Q: Which surface of the prohead protease from Clostridiaceae does this 90-residue minibinder cover?

Target: MIMREKLKKDLFDKRITDIVANRIYLIHVPEGEECGDIYIEYMFYNKSKTDYSSNRALYRKHYIQIDIFSIGDFTDLENALEEVLQEKGYCDIESVDGFEEKTKLYTLKYRCTYKERLNA

Starting binder: NNPALFPKDGDHPNTLEEVIEQLKRQIEELEEAAQRFPSPRLRRLTERAKRLYDALMAAEGDQDLVVKRYVELFDSVNETIALVEELAAQ

Structure prediction before any mutation:
Amino acid sequence: MIMREKLKKDLFDKRITDIVANRIYLIHVPEGEECGDIYIEYMFYNKSKTDYSSNRALYRKHYIQIDIFSIGDFTDLENALEEVLQEKGYCDIESVDGFEEKTKLYTLKYRCTYKERLNA
Amino acid sequence: NNPALFPKDGDHPNTLEEVIEQLKRQIEELEEAAQRFPSPRLRRLTERAKRLYDALMAAEGDQDLVVKRYVELFDSVNETIALVEELAAQ
Repeated sequence: MIMREKLKKDLFDKRITDIVANRIYLIHVPEGEECGDIYIEYMFYNKSKTDYSSNRALYRKHYIQIDIFSIGDFTDLENALEEVLQEKGYCDIESVDGFEEKTKLYTLKYRCTYKERLNA
Repeated sequence: NNPALFPKDGDHPNTLEEVIEQLKRQIEELEEAAQRFPSPRLRRLTERAKRLYDALMAAEGDQDLVVKRYVELFDSVNETIALVEELAAQ
């Protein structure tokens, strides 16, 4: 399964969709779409090979950003997202709170990684 | 939770604009690699990545098109980097 498709599938976990419904978007909310009071955007921002054995990489590491946008509280979504990411094998999970002036939304920006095993 | 903020592979971009600038830098490195390795495929993929970068920059103001062009560019650049890694290992 292509990693971008895997991440989309993982984010559409019931624990997350119970809060944001289908408002989970690659990079940008589509034009004309109503994104509601709370939603998610995600993207891949880097990719590298790692964990070498005999000068051959064993894994490809994907670098992922997942952003929560909310008019207010996002505690329940924060907890759901972290639980899903941990359960599904994402690593190096970290987040930074913020506020986006253009949209007047509170933000919680997650970064994490996922190691894809390469065929040896 | 693992609070590791920085992977050992160096700094990572924080915004879409920074990611696009990183992709531009990678294309410049691919152009240099295309001069070193006599590979028609590397030359073609590098030129394709350059065209995709230009298409992404031309898509400014169209959010749906930006998403499509970014995905195409990101995938193209990483495919081309993989080819350079293969050639360098020969």

A: Mostly strands and a neighboring loop. The binder's third helix runs along target residues Leu26 to Glu31 and Met43 to Lys49, also reaching Arg4, while its N-terminal loop meets the target's Tyr45, Tyr63 and Arg111. Structures and binding outcomes alike are in silico predictions, not measurements.

Q: In the first step, what does Pro3Glu/Leu5Lys/Asn14Gln/Tyr70Lys do to the interaction?

A: It is predicted to loosen it, leaving no reliable pose. Binder Tyr70 packs against target Ile27 and Met43 and hydrogen-bonds to the Phe44 backbone. Lysine may suit that nonpolar patch poorly, but four simultaneous substitutions obscure the cause.

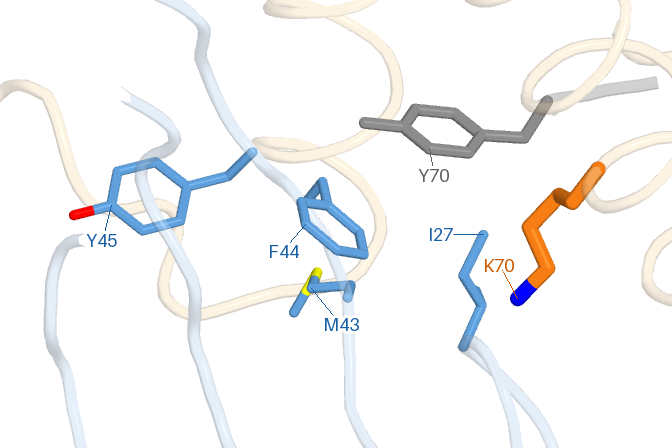
Tyr70Lys beside target Ile27, Met43, Phe44 and Tyr45, with the old side chain gray, the new orange and target residues blue. These views use one predicted model apiece and draw its polar contacts as dashes; the description keeps to bonds found in a majority of the models.

Q: Would a Pro3Asn variant lose grip?

A: No, its predicted grip stays about the same. The proline has no lasting contact, and asparagine only grazes target Asn46 and Tyr63.

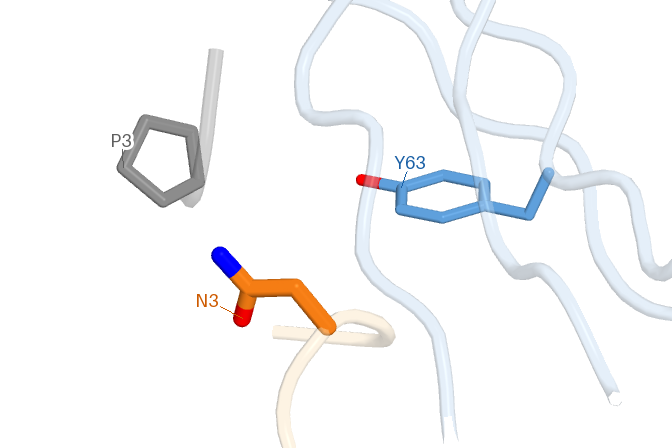
Pro3Asn near target Tyr63, with the old binder overlaid on the new pose.

Q: Does Pro3Thr/Ala4Glu/Phe6Met/Glu85Leu leave affinity intact?

A: Yes, predicted affinity is intact, though the pose shifts. Binder position 85 trades a salt bridge with target Lys49 for a light touch on Tyr52. Binder Met6 brushes target Lys109, and binder His12 leaves target Tyr45. These changes could mask one another.

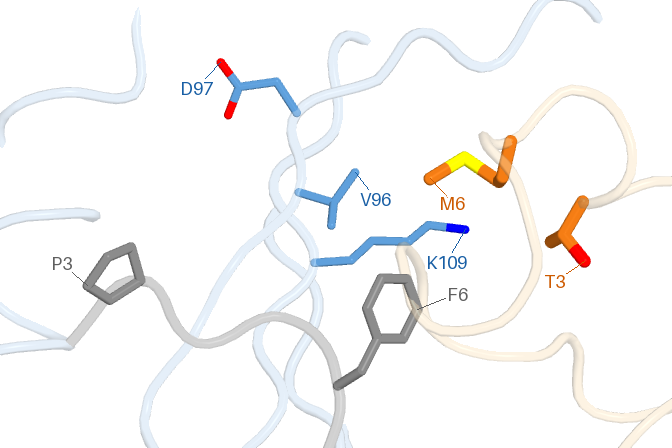
Phe6Met and Pro3Thr with target Val96, Asp97 and Lys109, old binder overlaid.

Q: Should I expect Asn1Gln/Leu5Ala/Asn14Asp/Gln63Gly to bind better or worse?

A: Worse; predicted binding drops and the placement becomes uncertain. In the starting design, Asn14 hydrogen-bonds to target Arg111, and Gln63 rests on target His28 and Glu31. Glycine removes a side chain and can destabilize a helix, but its share is unknown.

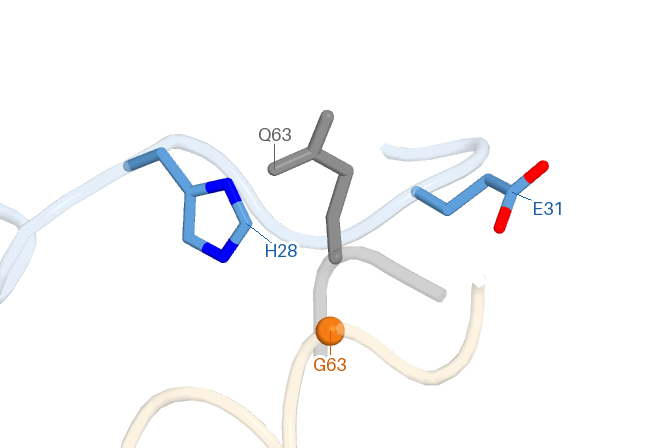
Gln63Gly beside target His28 and Glu31.

Q: What does Pro13Asp/Leu16Tyr/Val67Ile/Tyr70Ser do to the interaction?

A: It loosens it sharply in the model, with no dependable pose. Three packing residues change together: Pro13 against target Tyr45, Val67 against target Leu26 to His28, and Tyr70. Both sets that replace Tyr70 fare badly, suggesting its ring matters without isolating it.

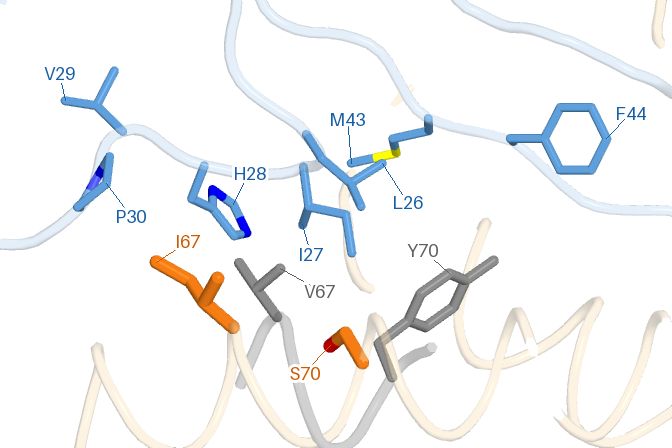
Val67Ile and Tyr70Ser with target Leu26 to Pro30, Met43 and Phe44.

Q: Would Gln63Asn lose grip?

A: No, the computed grip holds. The shorter amide keeps contact with target His28 and the backbone hydrogen bond to Glu31, and adds a bond to the Val29 backbone. Binder Val66 also reaches target His28, without evident benefit.

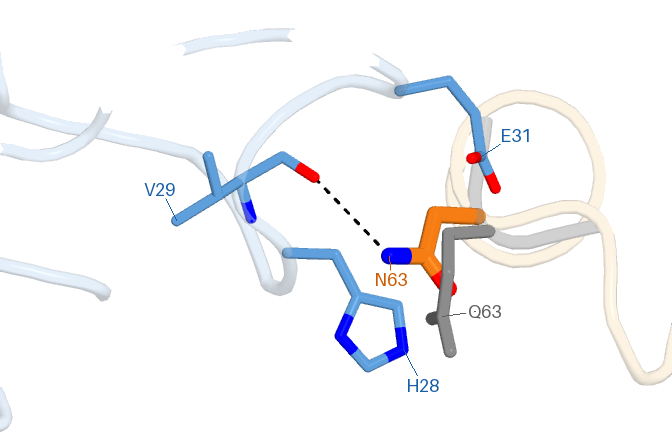
Gln63Asn beside target His28, Val29 and Glu31.

Q: Does Pro3His leave affinity intact?

A: Predicted affinity actually increases, making this the current lead. Neither residue touches the target steadily, but the pose shifts: binder Phe6 settles on target Ser95 and Val96, and binder Asp64 on target Glu31. The effect looks indirect. Simply removing proline seems insufficient, since asparagine brings no gain.

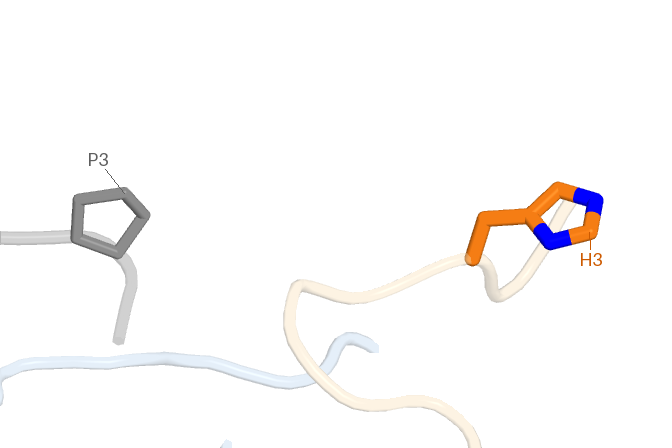
Pro3His, old binder overlaid, with no target residue close enough to draw.

Q: Is Asn2His/Ala4Thr/Asp9Tyr/Asn78Trp better or worse than that lead?

A: Better; predicted binding improves, and all four carry into the current lead. Binder Tyr9 packs on target Glu94 and Arg111 and hydrogen-bonds to Glu94, where aspartate made no lasting contact. Binder Trp78 keeps asparagine's contact with target Lys47, offering a broader face to its aliphatic stem. Binder His2 skims target Glu100 and Thr103, Thr4 stays free, and Asp64 loses its packing. This step alone cannot assign credit.

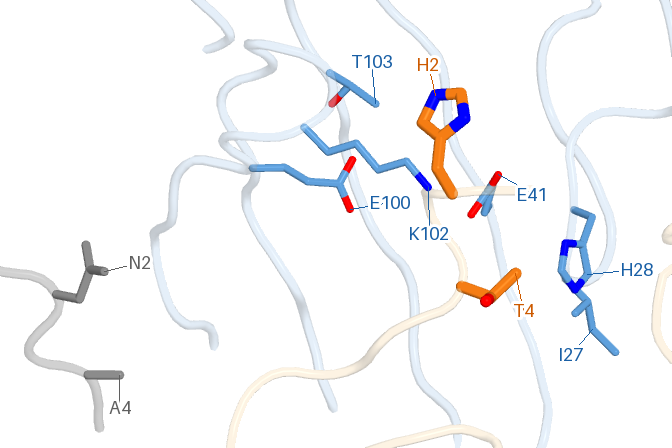
Asn2His and Ala4Thr with target Ile27, His28, Glu41, Glu100, Lys102 and Thr103, old binder overlaid.

Q: What does Glu85Ala do to the interaction?

A: The model has it loosening greatly. In the current lead, Glu85 forms salt bridges with target Lys49 and Arg60; alanine reaches neither. Charge pairing probably matters here, although leucine was tolerated earlier, with different accompanying substitutions and a shifted pose.

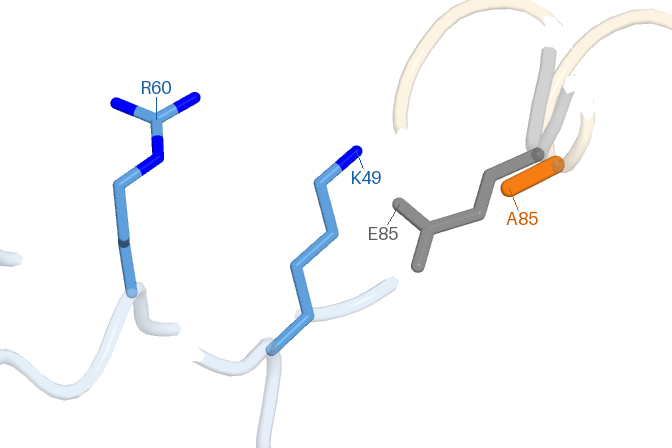
Glu85Ala near target Lys49 and Arg60.

Q: Would Phe74Leu lose grip?

A: Yes, its predicted grip loosens greatly, and no convincing pose remains. Binder Phe74 lies across target Phe44 to Lys47. Leucine is also hydrophobic, so the ring's size and flat shape probably count.

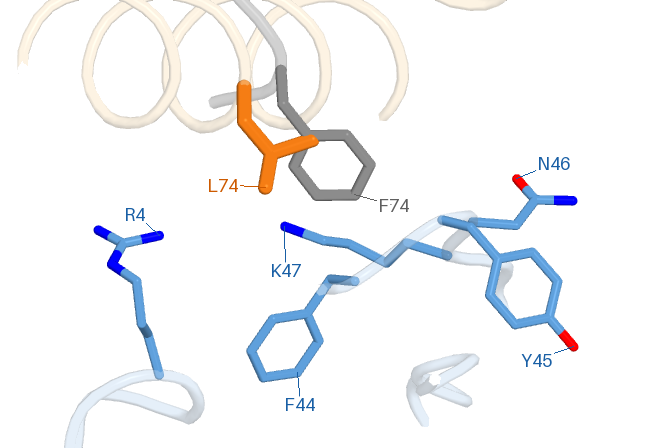
Phe74Leu with target Arg4 and Phe44 to Lys47.

Q: Does Gln63Arg leave affinity intact?

A: Yes, computed affinity is intact. The glutamine now only skirts the target's loop, whereas arginine packs on His28 and hydrogen-bonds to the Val29 backbone. As with asparagine, extra contact here yields no clear gain.

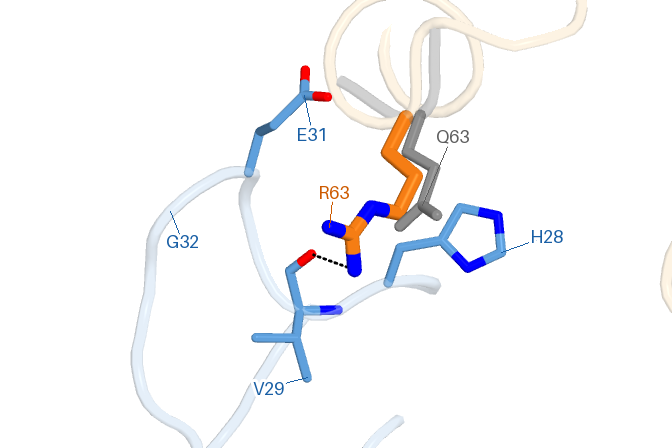
Gln63Arg beside target His28, Val29, Glu31 and Gly32.

Q: Is the reversion Tyr9Asp better or worse than the current lead?

A: Neither; predicted binding is about the same. The contacts with target Glu94 and Arg111 vanish, while binder Trp78 gains one with target Arg60. The earlier improvement apparently does not require the tyrosine.

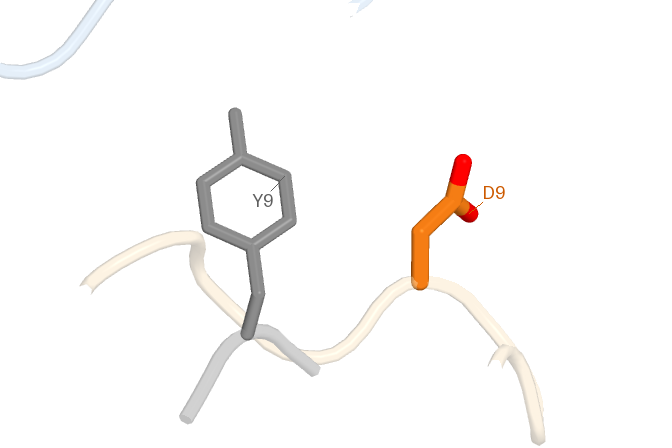
Tyr9Asp, old binder overlaid, with no target residue close enough to draw.

Q: What does His2Lys/His3Arg/Asp11Glu/Gln63Ser do to the interaction?

A: It loosens the modelled interaction. Faint contacts disappear, from binder His2 to target Glu100 and Thr103, and from binder His3 to target Glu41, Asp67 and Lys109. Binder position 11 stays free and position 63 marginal. Such small changes do not readily explain the drop.

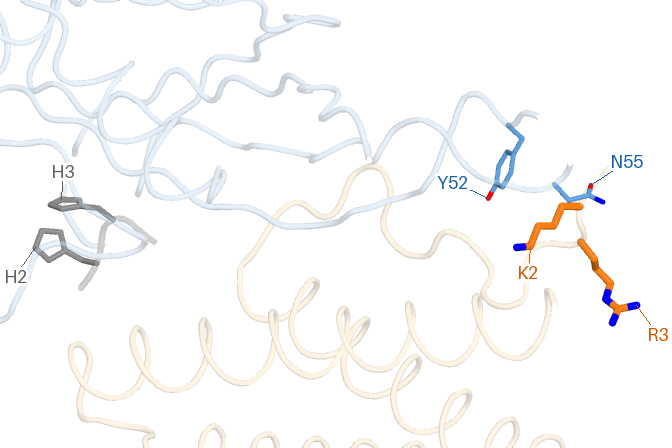
His3Arg and His2Lys with target Tyr52 and Asn55, old binder overlaid.

Q: Would Glu85Pro lose grip?

A: Yes, its grip is predicted to loosen. Like alanine, proline gives up both salt bridges, supporting a role for the acid. The contacts do not explain why this drop is smaller.

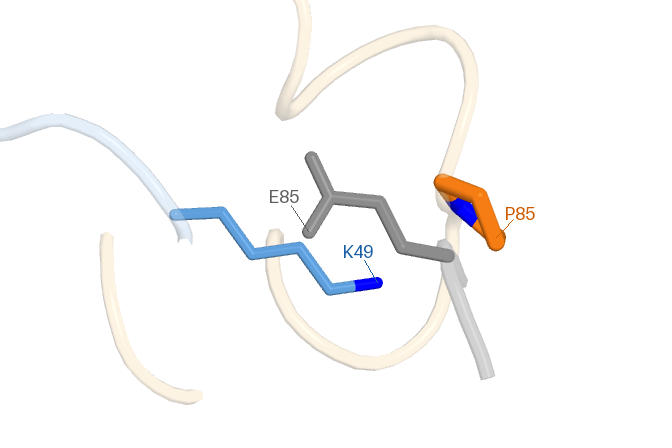
Glu85Pro near target Lys49, old binder overlaid.

Q: Does His3Phe/Pro7Leu/Pro13Asn/Asp75Asn leave affinity intact?

A: No, predicted affinity drops, and the pose moves. Binder Asn13 lacks proline's contacts with target Tyr45 and Arg111, and binder His12 leaves target Tyr45 and Tyr63. At binder position 75, the salt bridge to target Arg4 becomes a hydrogen bond. Leu7 gains packing on target Arg111 and Phe3 grazes target Asn46, apparently too little to compensate.

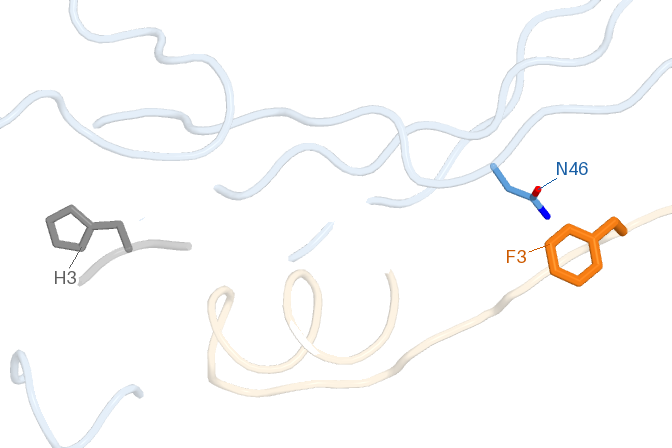
His3Phe near target Asn46, old binder overlaid.

Q: Is Tyr9Ser better or worse than the current lead?

A: Neither; the prediction is about the same. Serine, like aspartate, loses the contacts with target Glu94 and Arg111, so these appear dispensable.

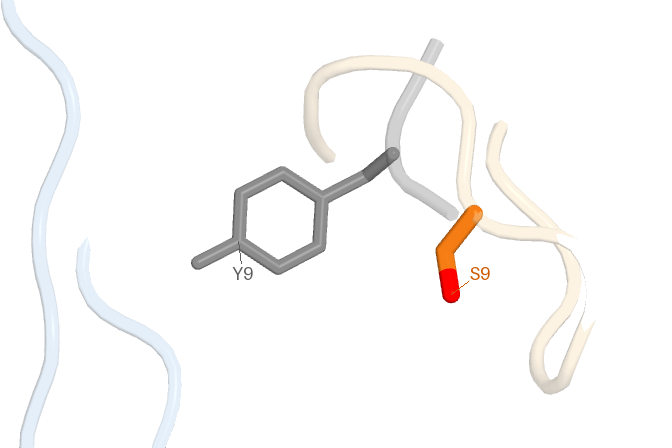
Tyr9Ser, old binder overlaid, with no target residue close enough to draw.

Q: What does Pro7Gly/Tyr9Asp/His12Gly/Val67Thr do to the interaction?

A: It loosens it, by prediction. Binder Gly12 loses histidine's packing on target Tyr45 and Tyr63, while Thr67 keeps target Leu26 and Ile27 and hydrogen-bonds to His28. Tyr9Asp alone is neutral, so suspicion falls on the lost ring, a floppier loop with two added glycines, or threonine's polarity.

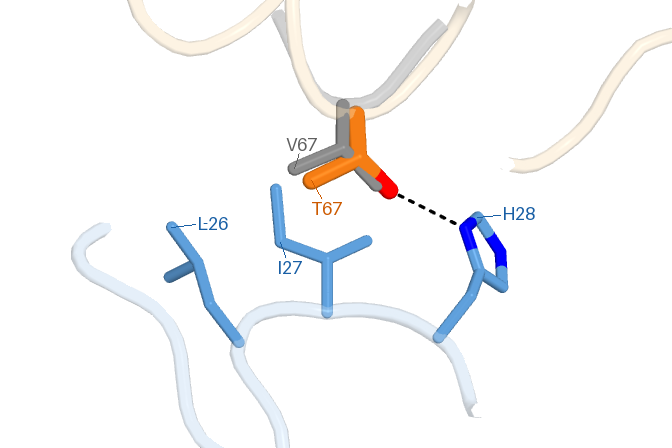
Val67Thr beside target Leu26, Ile27 and His28.

Q: Would Asn14Leu lose grip?

A: No, its predicted grip tightens greatly, making it the current lead. Asparagine by now hardly reaches target Arg111; leucine packs on Tyr45 and Arg111, and its backbone hydrogen-bonds to Gln65. The pose shifts: binder His12 and Pro13 leave target Tyr45, Tyr9 moves onto it, and Pro7 bonds to target Asn46. A nonpolar side chain plausibly fits the ring and arginine stem better. Glutamine and aspartate here appear only within unfavorable sets.

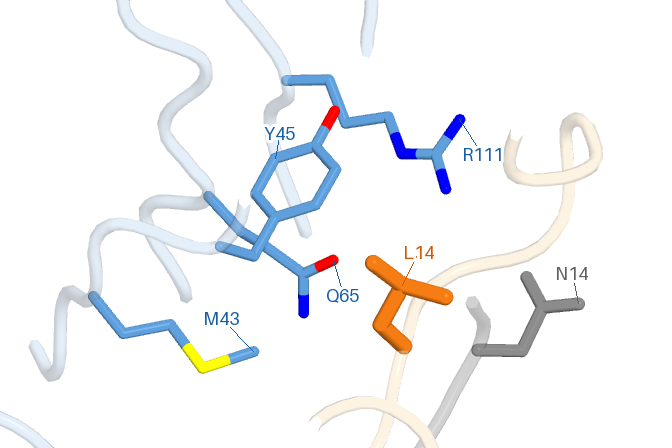
Asn14Leu with target Met43, Tyr45, Gln65 and Arg111.

Q: Which design is best overall?

A: This one, carrying Asn2His/Pro3His/Ala4Thr/Asp9Tyr/Asn14Leu/Asn78Trp. It has a confidently modelled interface and far better predicted binding than the start.

Final binder: NHHTLFPKYGDHPLTLEEVIEQLKRQIEELEEAAQRFPSPRLRRLTERAKRLYDALMAAEGDQDLVVKRYVELFDSVWETIALVEELAAQ

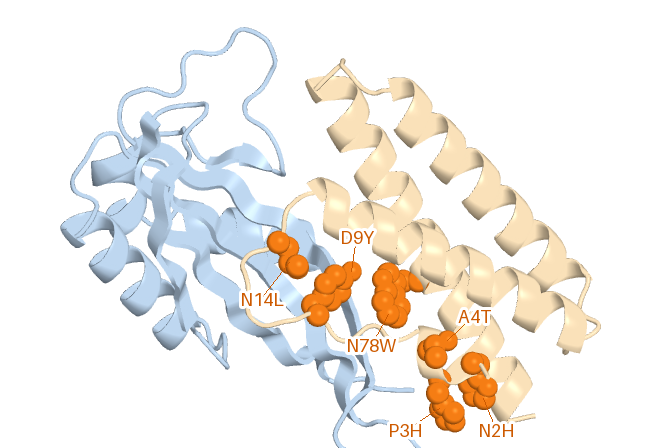
The final complex, target pale blue and binder pale orange, with changed side chains as orange spheres.

Q: What does this target want from a binder?

A: The predictions favor leucine at binder position 14 against target Tyr45 and Arg111, an aromatic ring at 74 across target Phe44 to Lys47, and glutamate at 85 facing target Lys49. Histidine at binder position 3 seems to help indirectly.

With less direct support, they favor keeping binder Val67 and Tyr70 against the patch around target Ile27, Asp75 paired with target Arg4, and Trp78 on target Lys47. Binder position 63 accepts several polar residues, as did position 9 before the final shift in pose. The predictions argue against leucine at 74, alanine or proline at 85, and, more tentatively, replacing Tyr70 or Pro13 with small or charged residues.